# A nanobody against a VOC domain-containing protein

The target is a VOC domain-containing protein from an unclassified Candidatus Epulonipiscium; the sequence may represent one domain of it. The site spans several strands and nearby loops, mixing aromatic, polar and charged side chains.

Target sequence: MLDHINLVVPNLEEAEKFYVGVLGFTISGDFMTPNNVRYLFVTKDGVTYEMVENKDLKVAKVGHIAIRSTDIESDYKELEAKGAKMQGPIGQADFIFNGVRFFFIEAPNGESVEYIQLL

Starting nanobody (VHH): QVQLQESGGGLVQAGDSLRLSCAASGRTDSINAMGWFRQAPGKEREFVAASDGKTYYADSVKGRFTISRNNAKNTVYLQMNSLKPEDTAVYYCVAAINFNIFFEFYRAFYDYWGQGTQVTVSS

Computed backbone of the complex, before any changes:
Amino acid sequence: MLDHINLVVPNLEEAEKFYVGVLGFTISGDFMTPNNVRYLFVTKDGVTYEMVENKDLKVAKVGHIAIRSTDIESDYKELEAKGAKMQGPIGQADFIFNGVRFFFIEAPNGESVEYIQLL
Amino acid sequence: QVQLQESGGGLVQAGDSLRLSCAASGRTDSINAMGWFRQAPGKEREFVAASDGKTYYADSVKGRFTISRNNAKNTVYLQMNSLKPEDTAVYYCVAAINFNIFFEFYRAFYDYWGQGTQVTVSS
Repeated sequence: MLDHINLVVPNLEEAEKFYVGVLGFTISGDFMTPNNVRYLFVTKDGVTYEMVENKDLKVAKVGHIAIRSTDIESDYKELEAKGAKMQGPIGQADFIFNGVRFFFIEAPNGESVEYIQLL
Repeated sequence: QVQLQESGGGLVQAGDSLRLSCAASGRTDSINAMGWFRQAPGKEREFVAASDGKTYYADSVKGRFTISRNNAKNTVYLQMNSLKPEDTAVYYCVAAINFNIFFEFYRAFYDYWGQGTQVTVSS
């Protein structure tokens, strides 16, 4: 199941106004890391964007897609055994709701795919 | 745009120390973290260390490596003590605009990469 699409935008305030005010998305999460990076989640009809700002961009881009996992340790082992390019170990972040565990892989064409387990 | 230039790599013996440097130039005012990845022969790139003011280390280098920054010079350093043959790799300087301390291990969250500097540790 798709958990979210990470969307990197030049101007997060403008993105919020457009997705919420024009397209009718609802804010499903709005978080700040301890080092002051905002993660804005907007949801409509089962589609969630995880939005972060990069002011150096001229045009927004997809950073990664995230697949929902129910057993992140098992998914990690299975993908590693199949020869997926693991970007690192299983990580954990506590700044999103009740916390999440995750890892990233690199697909053959260079895109990043996240596996994420909600705690 | 940001350019990163590493220096200080070389050939050393096990137990030796080595200090890597990386200078950032260009549009450096938006960088909020700098750090290091490494790639050993036949392996994927792996996180070594990063700093956004605080410091973060891979478990394999904790206690042996120290990262530091000179923000006035936009330069990051990696002091590598008690080097082991397993530390042999190309070391890449990295920089991030949107550094998130929970994602420090993942190359996908570093926007800029240097050309790399070879570190070889003989037994």

All structures and effects on binding here are computational judgments of a modelled interface, not measurements. Numbering is sequential along each chain and follows no antibody scheme. Substitutions are always in the binder, and each design is compared with the best so far, called the working design.

## CDR3 and its neighbours

The first design puts alanine in place of Asn32 in CDR1, with aspartate in place of Asn98 and arginine in place of Ile101 in CDR3. Asn98 rests on target Val37 and hydrogen-bonds to the backbone of target Glu53, while Asn32 and Ile101 only graze target Val37 and Pro34, respectively. The predicted outcome for binding is a decline. No reliable pose emerges, but aspartate may miss the hydrogen-bond donor that asparagine supplies.

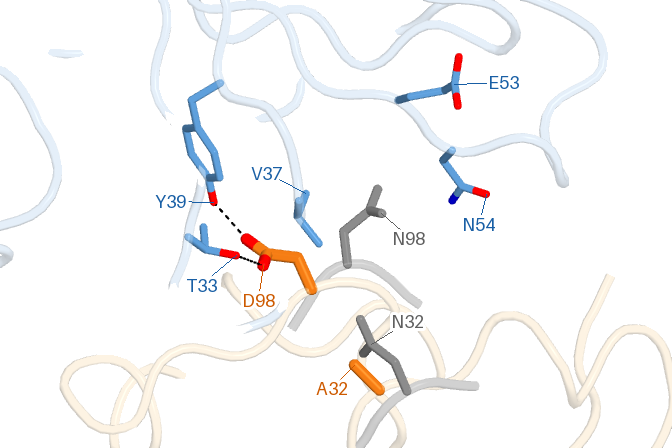
Aspartate in place of Asn98 and alanine in place of Asn32 near target Val37 and Glu53, with old side chains gray, new ones orange and target residues blue. These views use one predicted model apiece and draw its polar contacts as dashes; the text counts only contacts that most of the models share.

Next comes leucine in place of both Phe99 and Phe103. The backbone of Phe99 bonds to target Asn35, and binder Phe103 lies against target Tyr39 and Phe102. Computed affinity declines from the working design. The binder's placement is uncertain; losing a ring between target aromatics is a plausible cause, though neither substitution is tested alone.

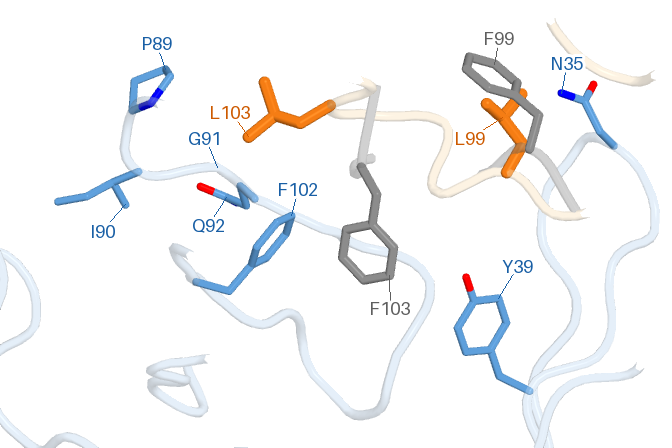
Leucine in place of Phe99 and Phe103, near target Asn35, Tyr39 and Phe102.

Another design has isoleucine in place of Phe99, valine in place of Ile101 and leucine in place of Phe105. The original residues meet target Asn35, Pro34 (faintly) and Pro89, respectively. Incorporating these substitutions is predicted to reduce affinity. Without a dependable pose, this suggests only that hydrophobic side chains are not freely interchangeable along this loop.

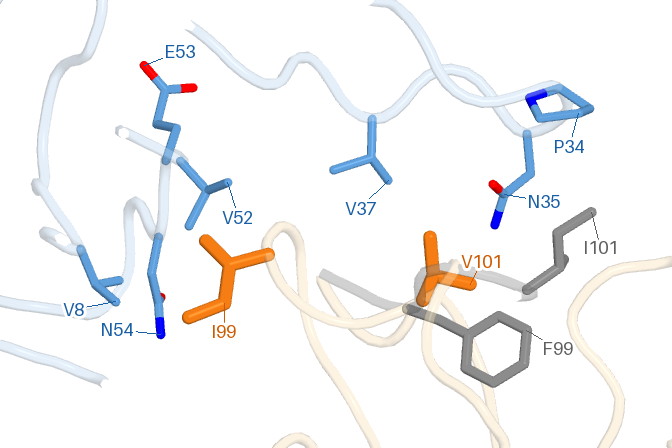
Isoleucine in place of Phe99 and valine in place of Ile101, overlaid on the earlier pose near target Pro34 and Asn35.

## Around target Gln87 and the flanking contacts

Phenylalanine in place of Tyr106 is paired with isoleucine in place of Ala108. Tyr106 sits against target Gln87, Gly88, Phe102 and Phe104 and bonds to the target backbone at Pro89 and Gly91; the backbone of Ala108 bonds to target Gln87. The variant is expected to keep roughly the affinity of the working design, and it is not carried forward. Its contacts are unresolved, so both substitutions may be tolerated, or their effects may cancel.

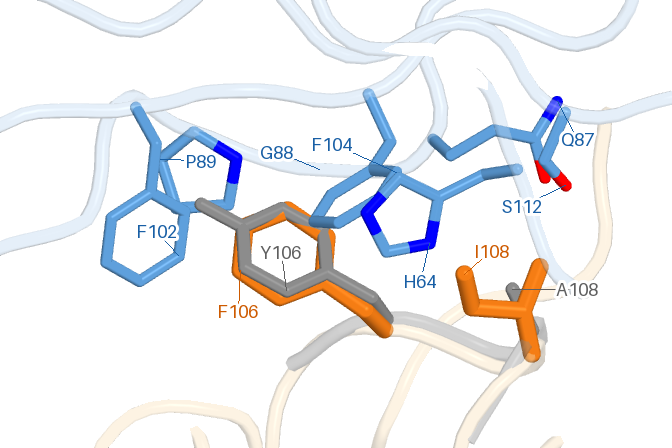
Phenylalanine in place of Tyr106 and isoleucine in place of Ala108, near target Gln87, Pro89 and Phe104.

The binder next receives valine in place of Ile97, lysine in place of Glu104 and phenylalanine in place of Arg107. Ile97 touches target Asn54, Glu104 has no steady partner, and Arg107 leans on target Gln87 while forming a salt bridge with target Glu106. The predicted outcome for binding is a large improvement, and all three enter the working design.

Val97 still touches target Asn54, Lys104 has no steady partner either, and Phe107 lies against target Gln87 and Glu106. The salt bridge appears dispensable. A flat ring may suit that surface, or lysine may complement the target's net negative charge, but the contacts do not single out a cause.

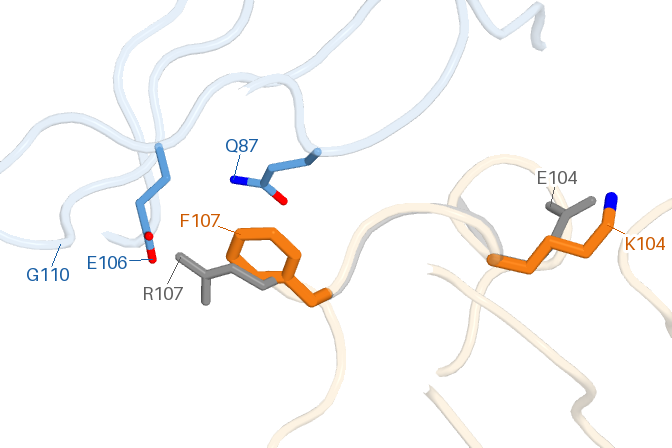
Phenylalanine in place of Arg107 and lysine in place of Glu104, with target Gln87 and Glu106.

The following design has aspartate in place of Ser30, tryptophan in place of Tyr106 and leucine in place of Tyr112. Ser30 and Tyr112 both hydrogen-bond to target Asp56, while Tyr106 nestles between the target's Gln87 loop and its Phe102 to Phe104 strand. Computed affinity falls far below that of the working design. No pose can be trusted, but repulsion from target Asp56, a lost hydroxyl at 112 and crowding by tryptophan could each contribute.

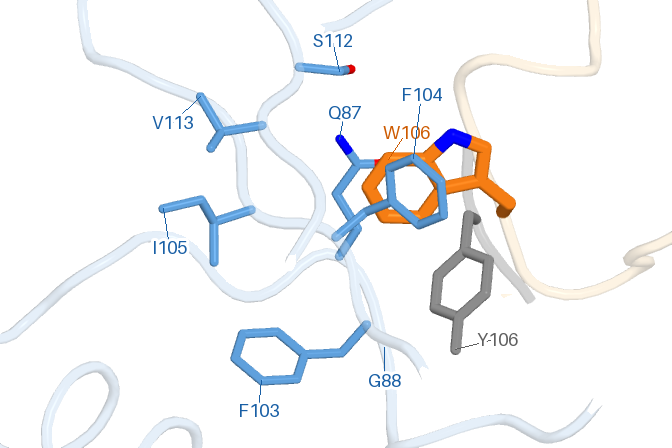
Tryptophan in place of Tyr106, overlaid on the earlier pose near target Gln87, Gly88 and Phe104.

Leucine in place of Phe102 and aspartate in place of Phe103 come with arginine in place of Phe107. Binder Phe102 covers target Pro34, Ala93 and Phe95; binder Phe103 meets target Tyr39 and Phe102; and Phe107 lies on target Gln87 and Glu106. Incorporating the set is predicted to reduce affinity. Leu102 no longer reaches target Pro34, and Asp103 trades aromatic packing for a hydrogen bond to target Tyr39. Arg107 regains its salt bridge, which apparently cannot make up for the lost nonpolar contact.

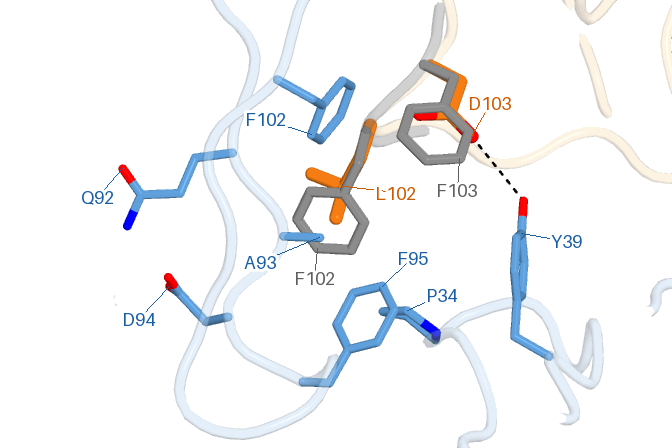
Leucine in place of Phe102 and aspartate in place of Phe103, near target Pro34, Tyr39 and Phe95.

Histidine in place of Ser30, a partner of target Asp56, accompanies leucine in place of Tyr106, which bonds to the target backbone at Pro89, Gly91 and Phe102. The variant is expected to lose affinity. His30 keeps the bond to target Asp56 and adds contact with target Lys55. Leu106 touches only target Gln87 and Phe104, without tyrosine's hydrogen bonds, and binder Ala108 loses its bond to target Gln87. Position 106 therefore seems the likelier cause.

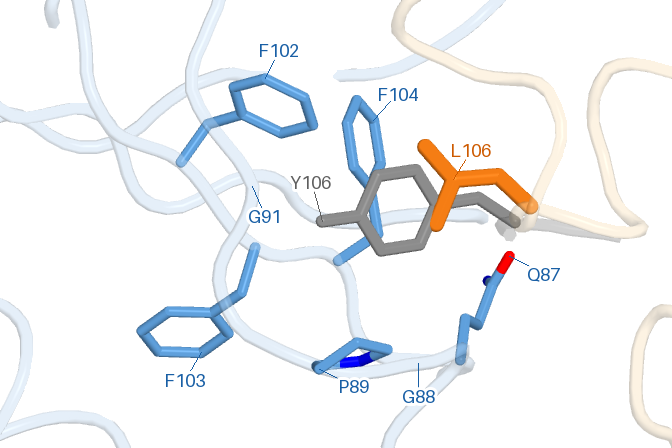
Leucine in place of Tyr106, near target Gln87, Pro89, Gly91 and Phe104.

## The two sides of the CDR3 loop

Here the binder takes glycine in place of Phe99, tyrosine in place of Phe107 and isoleucine in place of Phe109. Phe99 bonds through its backbone to target Asn35, Phe107 covers target Gln87 and Glu106, and Phe109 rests on target His64 and Phe104. The predicted outcome for binding is a steep decline. The new contacts are unknown; glycine may loosen the loop, and isoleucine may fit poorly where a ring lay.

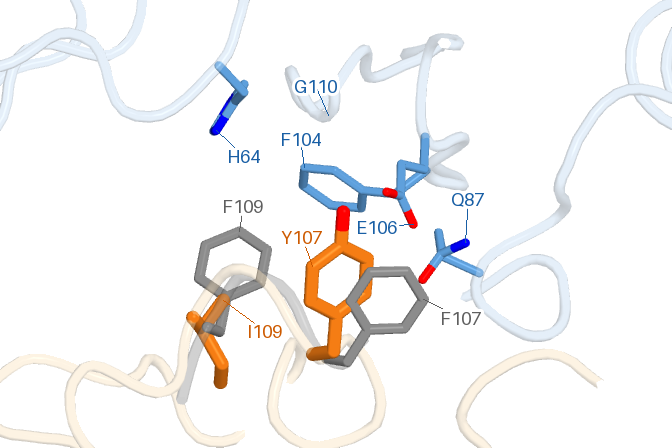
Tyrosine in place of Phe107 and isoleucine in place of Phe109, near target His64, Gln87, Phe104 and Glu106.

Proline in place of Phe107 and leucine in place of Phe109 alter those same ring contacts, alongside tyrosine in place of Asn98, which meets target Val37 and Glu53. Computed affinity drops sharply from the working design. The model settles on no clear arrangement. Tyrosine may be too bulky at 98, and proline, which constrains the backbone and lacks an amide hydrogen, may distort the loop.

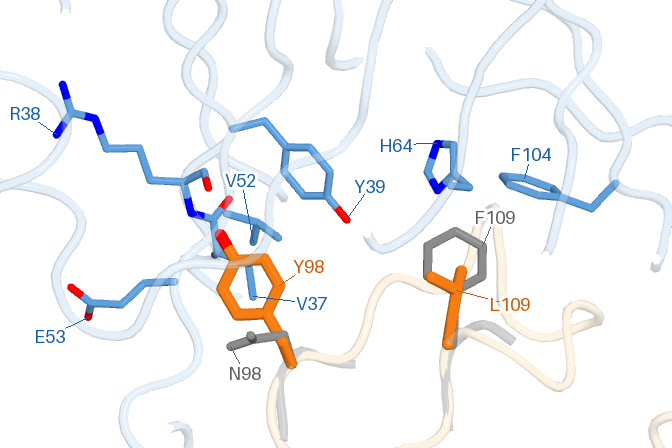
Tyrosine in place of Asn98 and leucine in place of Phe109, overlaid on the earlier pose near target Val37, Glu53, His64 and Phe104.

Glycine then goes in place of both Asp52 in CDR2 and Phe99. Asp52 only brushes target Asn35, the backbone partner of Phe99. Incorporating the pair is predicted to reduce affinity greatly. There is no reliable structure to explain this, though glycine's flexibility could unsettle even a contact made by the backbone.

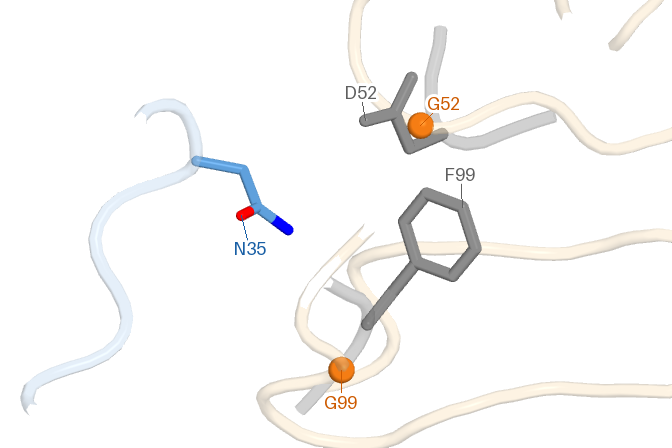
Glycine in place of Phe99 and Asp52, near target Asn35.

Leucine in place of Asn98, beside target Val37 and Glu53, is combined with glutamate in place of Phe107, beside target Gln87 and Glu106. The variant is expected to lose much of its affinity. Its pose is uncertain, but leucine's side chain cannot hydrogen-bond, and glutamate could be repelled by target Glu106.

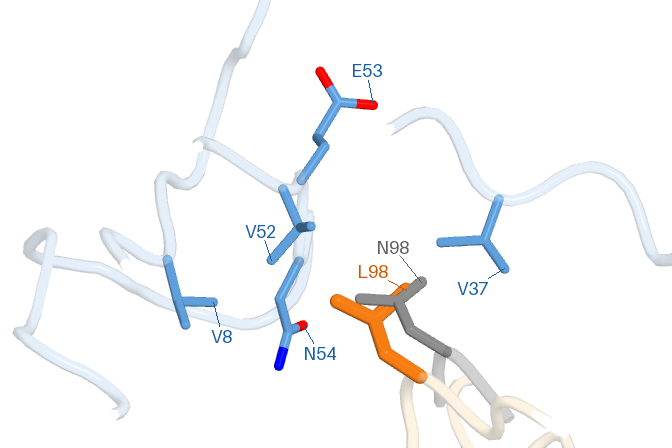
Leucine in place of Asn98, near target Val37 and Glu53.

## Across the target's strands

A single change is made to the binder: histidine in place of Ala108, whose backbone bonds to target Gln87. The predicted outcome for binding is an improvement, and His108 joins the working design. It keeps that bond, fits against target Gly63, His64, Phe104 and Ser112, and hydrogen-bonds to target His64 and Ser112. Reaching this partly polar patch seems to outweigh the loss of binder Asn100's bond to target Tyr39 and binder Phe109's contact with target His64.

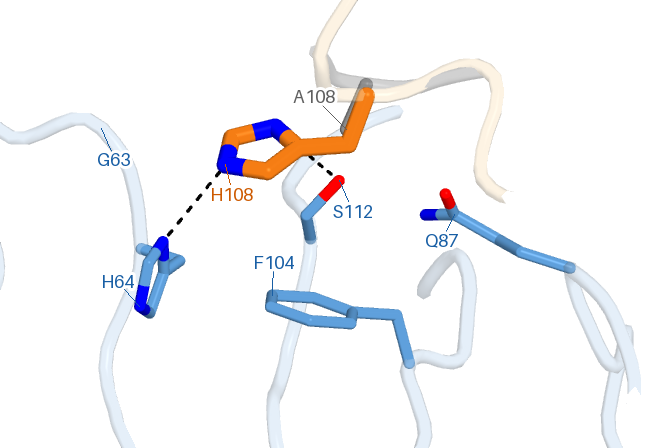
Histidine in place of Ala108, near target His64, Gln87 and Ser112.

The next design has lysine in place of Phe103, which contacts target Tyr39 and Phe102, and leucine in place of Asp111, which skims target Asn54. Computed affinity shows a large decline from the working design. No trustworthy pose results. A charge in the aromatic patch is a plausible cause, although the substitution at 111 may also matter.

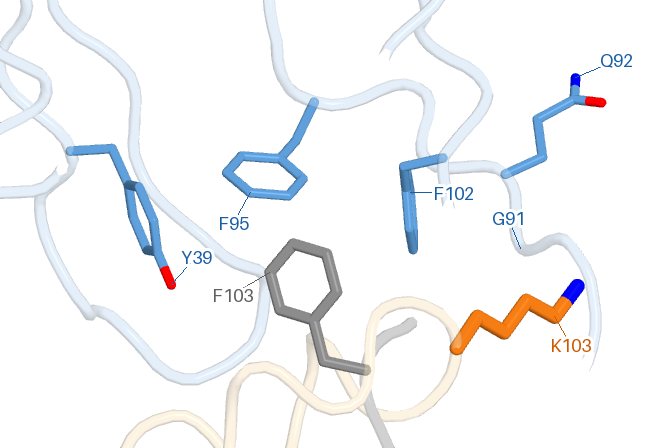
Lysine in place of Phe103, overlaid on the earlier pose near target Tyr39, Phe95 and Phe102.

Aspartate in place of Asn98 now appears alone, at the contact with target Val37 and the backbone of target Glu53. Incorporating it is predicted to reduce affinity. Asp98 keeps the packing but loses the hydrogen bond, probably because a carboxylate cannot donate to a backbone carbonyl. Farther along, binder Tyr106 loses its bond to the backbone of target Phe102, and Phe107 its backbone bond to target Gln87.

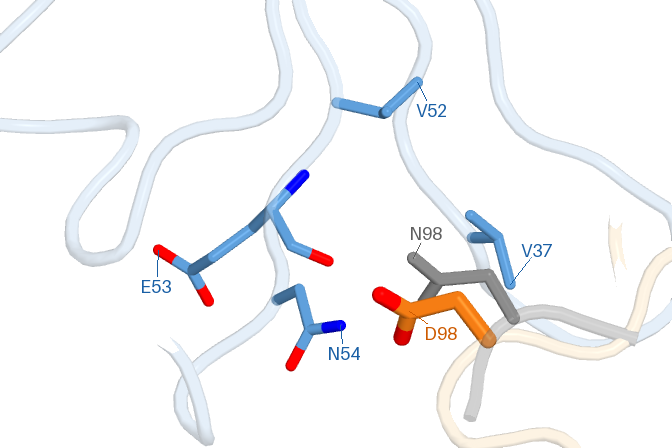
Aspartate in place of Asn98, near target Val37 and Glu53.

Leucine in place of Phe99 is paired with serine in place of His108. In the working design, Phe99 only grazes target Asn35 and Val37, while His108 bonds to target His64, Gln87 and Ser112. The variant is expected to gain affinity, and both substitutions are kept.

Leu99 makes a backbone bond to target Asn35. Ser108 retains the backbone bond to target Gln87, and its hydroxyl bonds to target Gln87 and Ser112. Elsewhere, binder Asn100 regains its bond to target Tyr39, and Val97 reaches target Asp56. A compact polar residue at 108 may let the loop seat better, but the two substitutions cannot be separated.

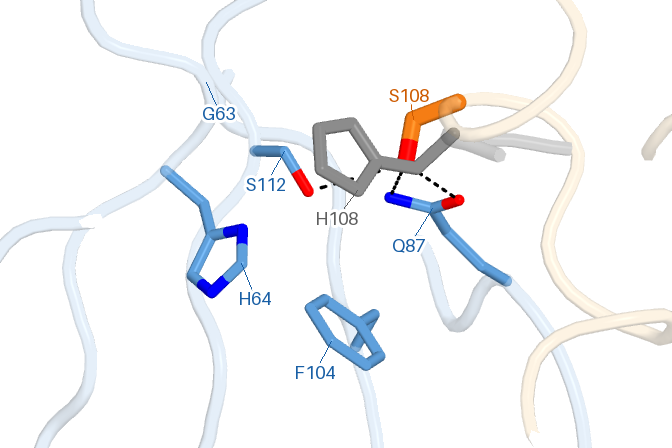
Serine in place of His108, near target His64, Gln87 and Ser112.

## The whole interface

The best design overall carries Val97, Leu99, Lys104, Phe107 and Ser108. It is predicted to bind far better than the starting nanobody, with a confidently modelled interface.

Final sequence: QVQLQESGGGLVQAGDSLRLSCAASGRTDSINAMGWFRQAPGKEREFVAASDGKTYYADSVKGRFTISRNNAKNTVYLQMNSLKPEDTAVYYCVAAVNLNIFFKFYFSFYDYWGQGTQVTVSS

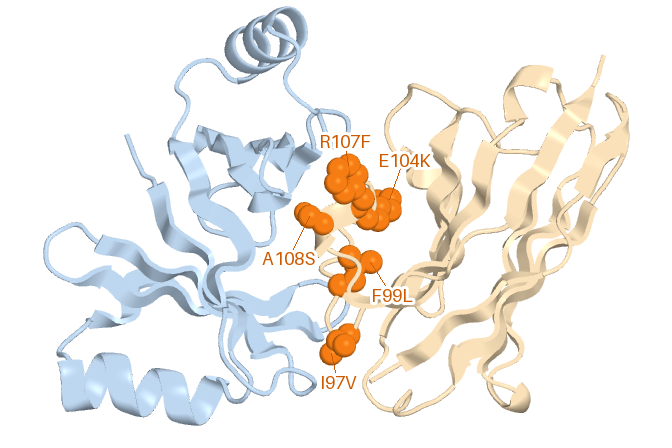
The final complex, with the target pale blue, the binder pale orange and side chains that differ from the start as orange spheres.

The predictions favor an aromatic CDR3: binder Phe102 on target Pro34, Ala93 and Phe95; binder Phe103 on target Tyr39 and Phe102; Tyr106 between the target's Gln87 loop and aromatic strand; Phe107 over target Gln87 and Glu106; and Phe109 on target His64 and Phe104. Around these rings, they favor asparagine's donor at binder position 98 and a side chain at 108 that can hydrogen-bond to target Ser112. Leucine is accommodated at 99, and binder Ser30 and Tyr112 supply hydroxyls to target Asp56.

The predictions disfavor aspartate at binder position 98 directly. On evidence from combined substitutions only, they also argue against glycine at 99, aliphatic or charged replacements for the rings at 102, 103, 106 and 109, tryptophan at 106, and proline or glutamate at 107.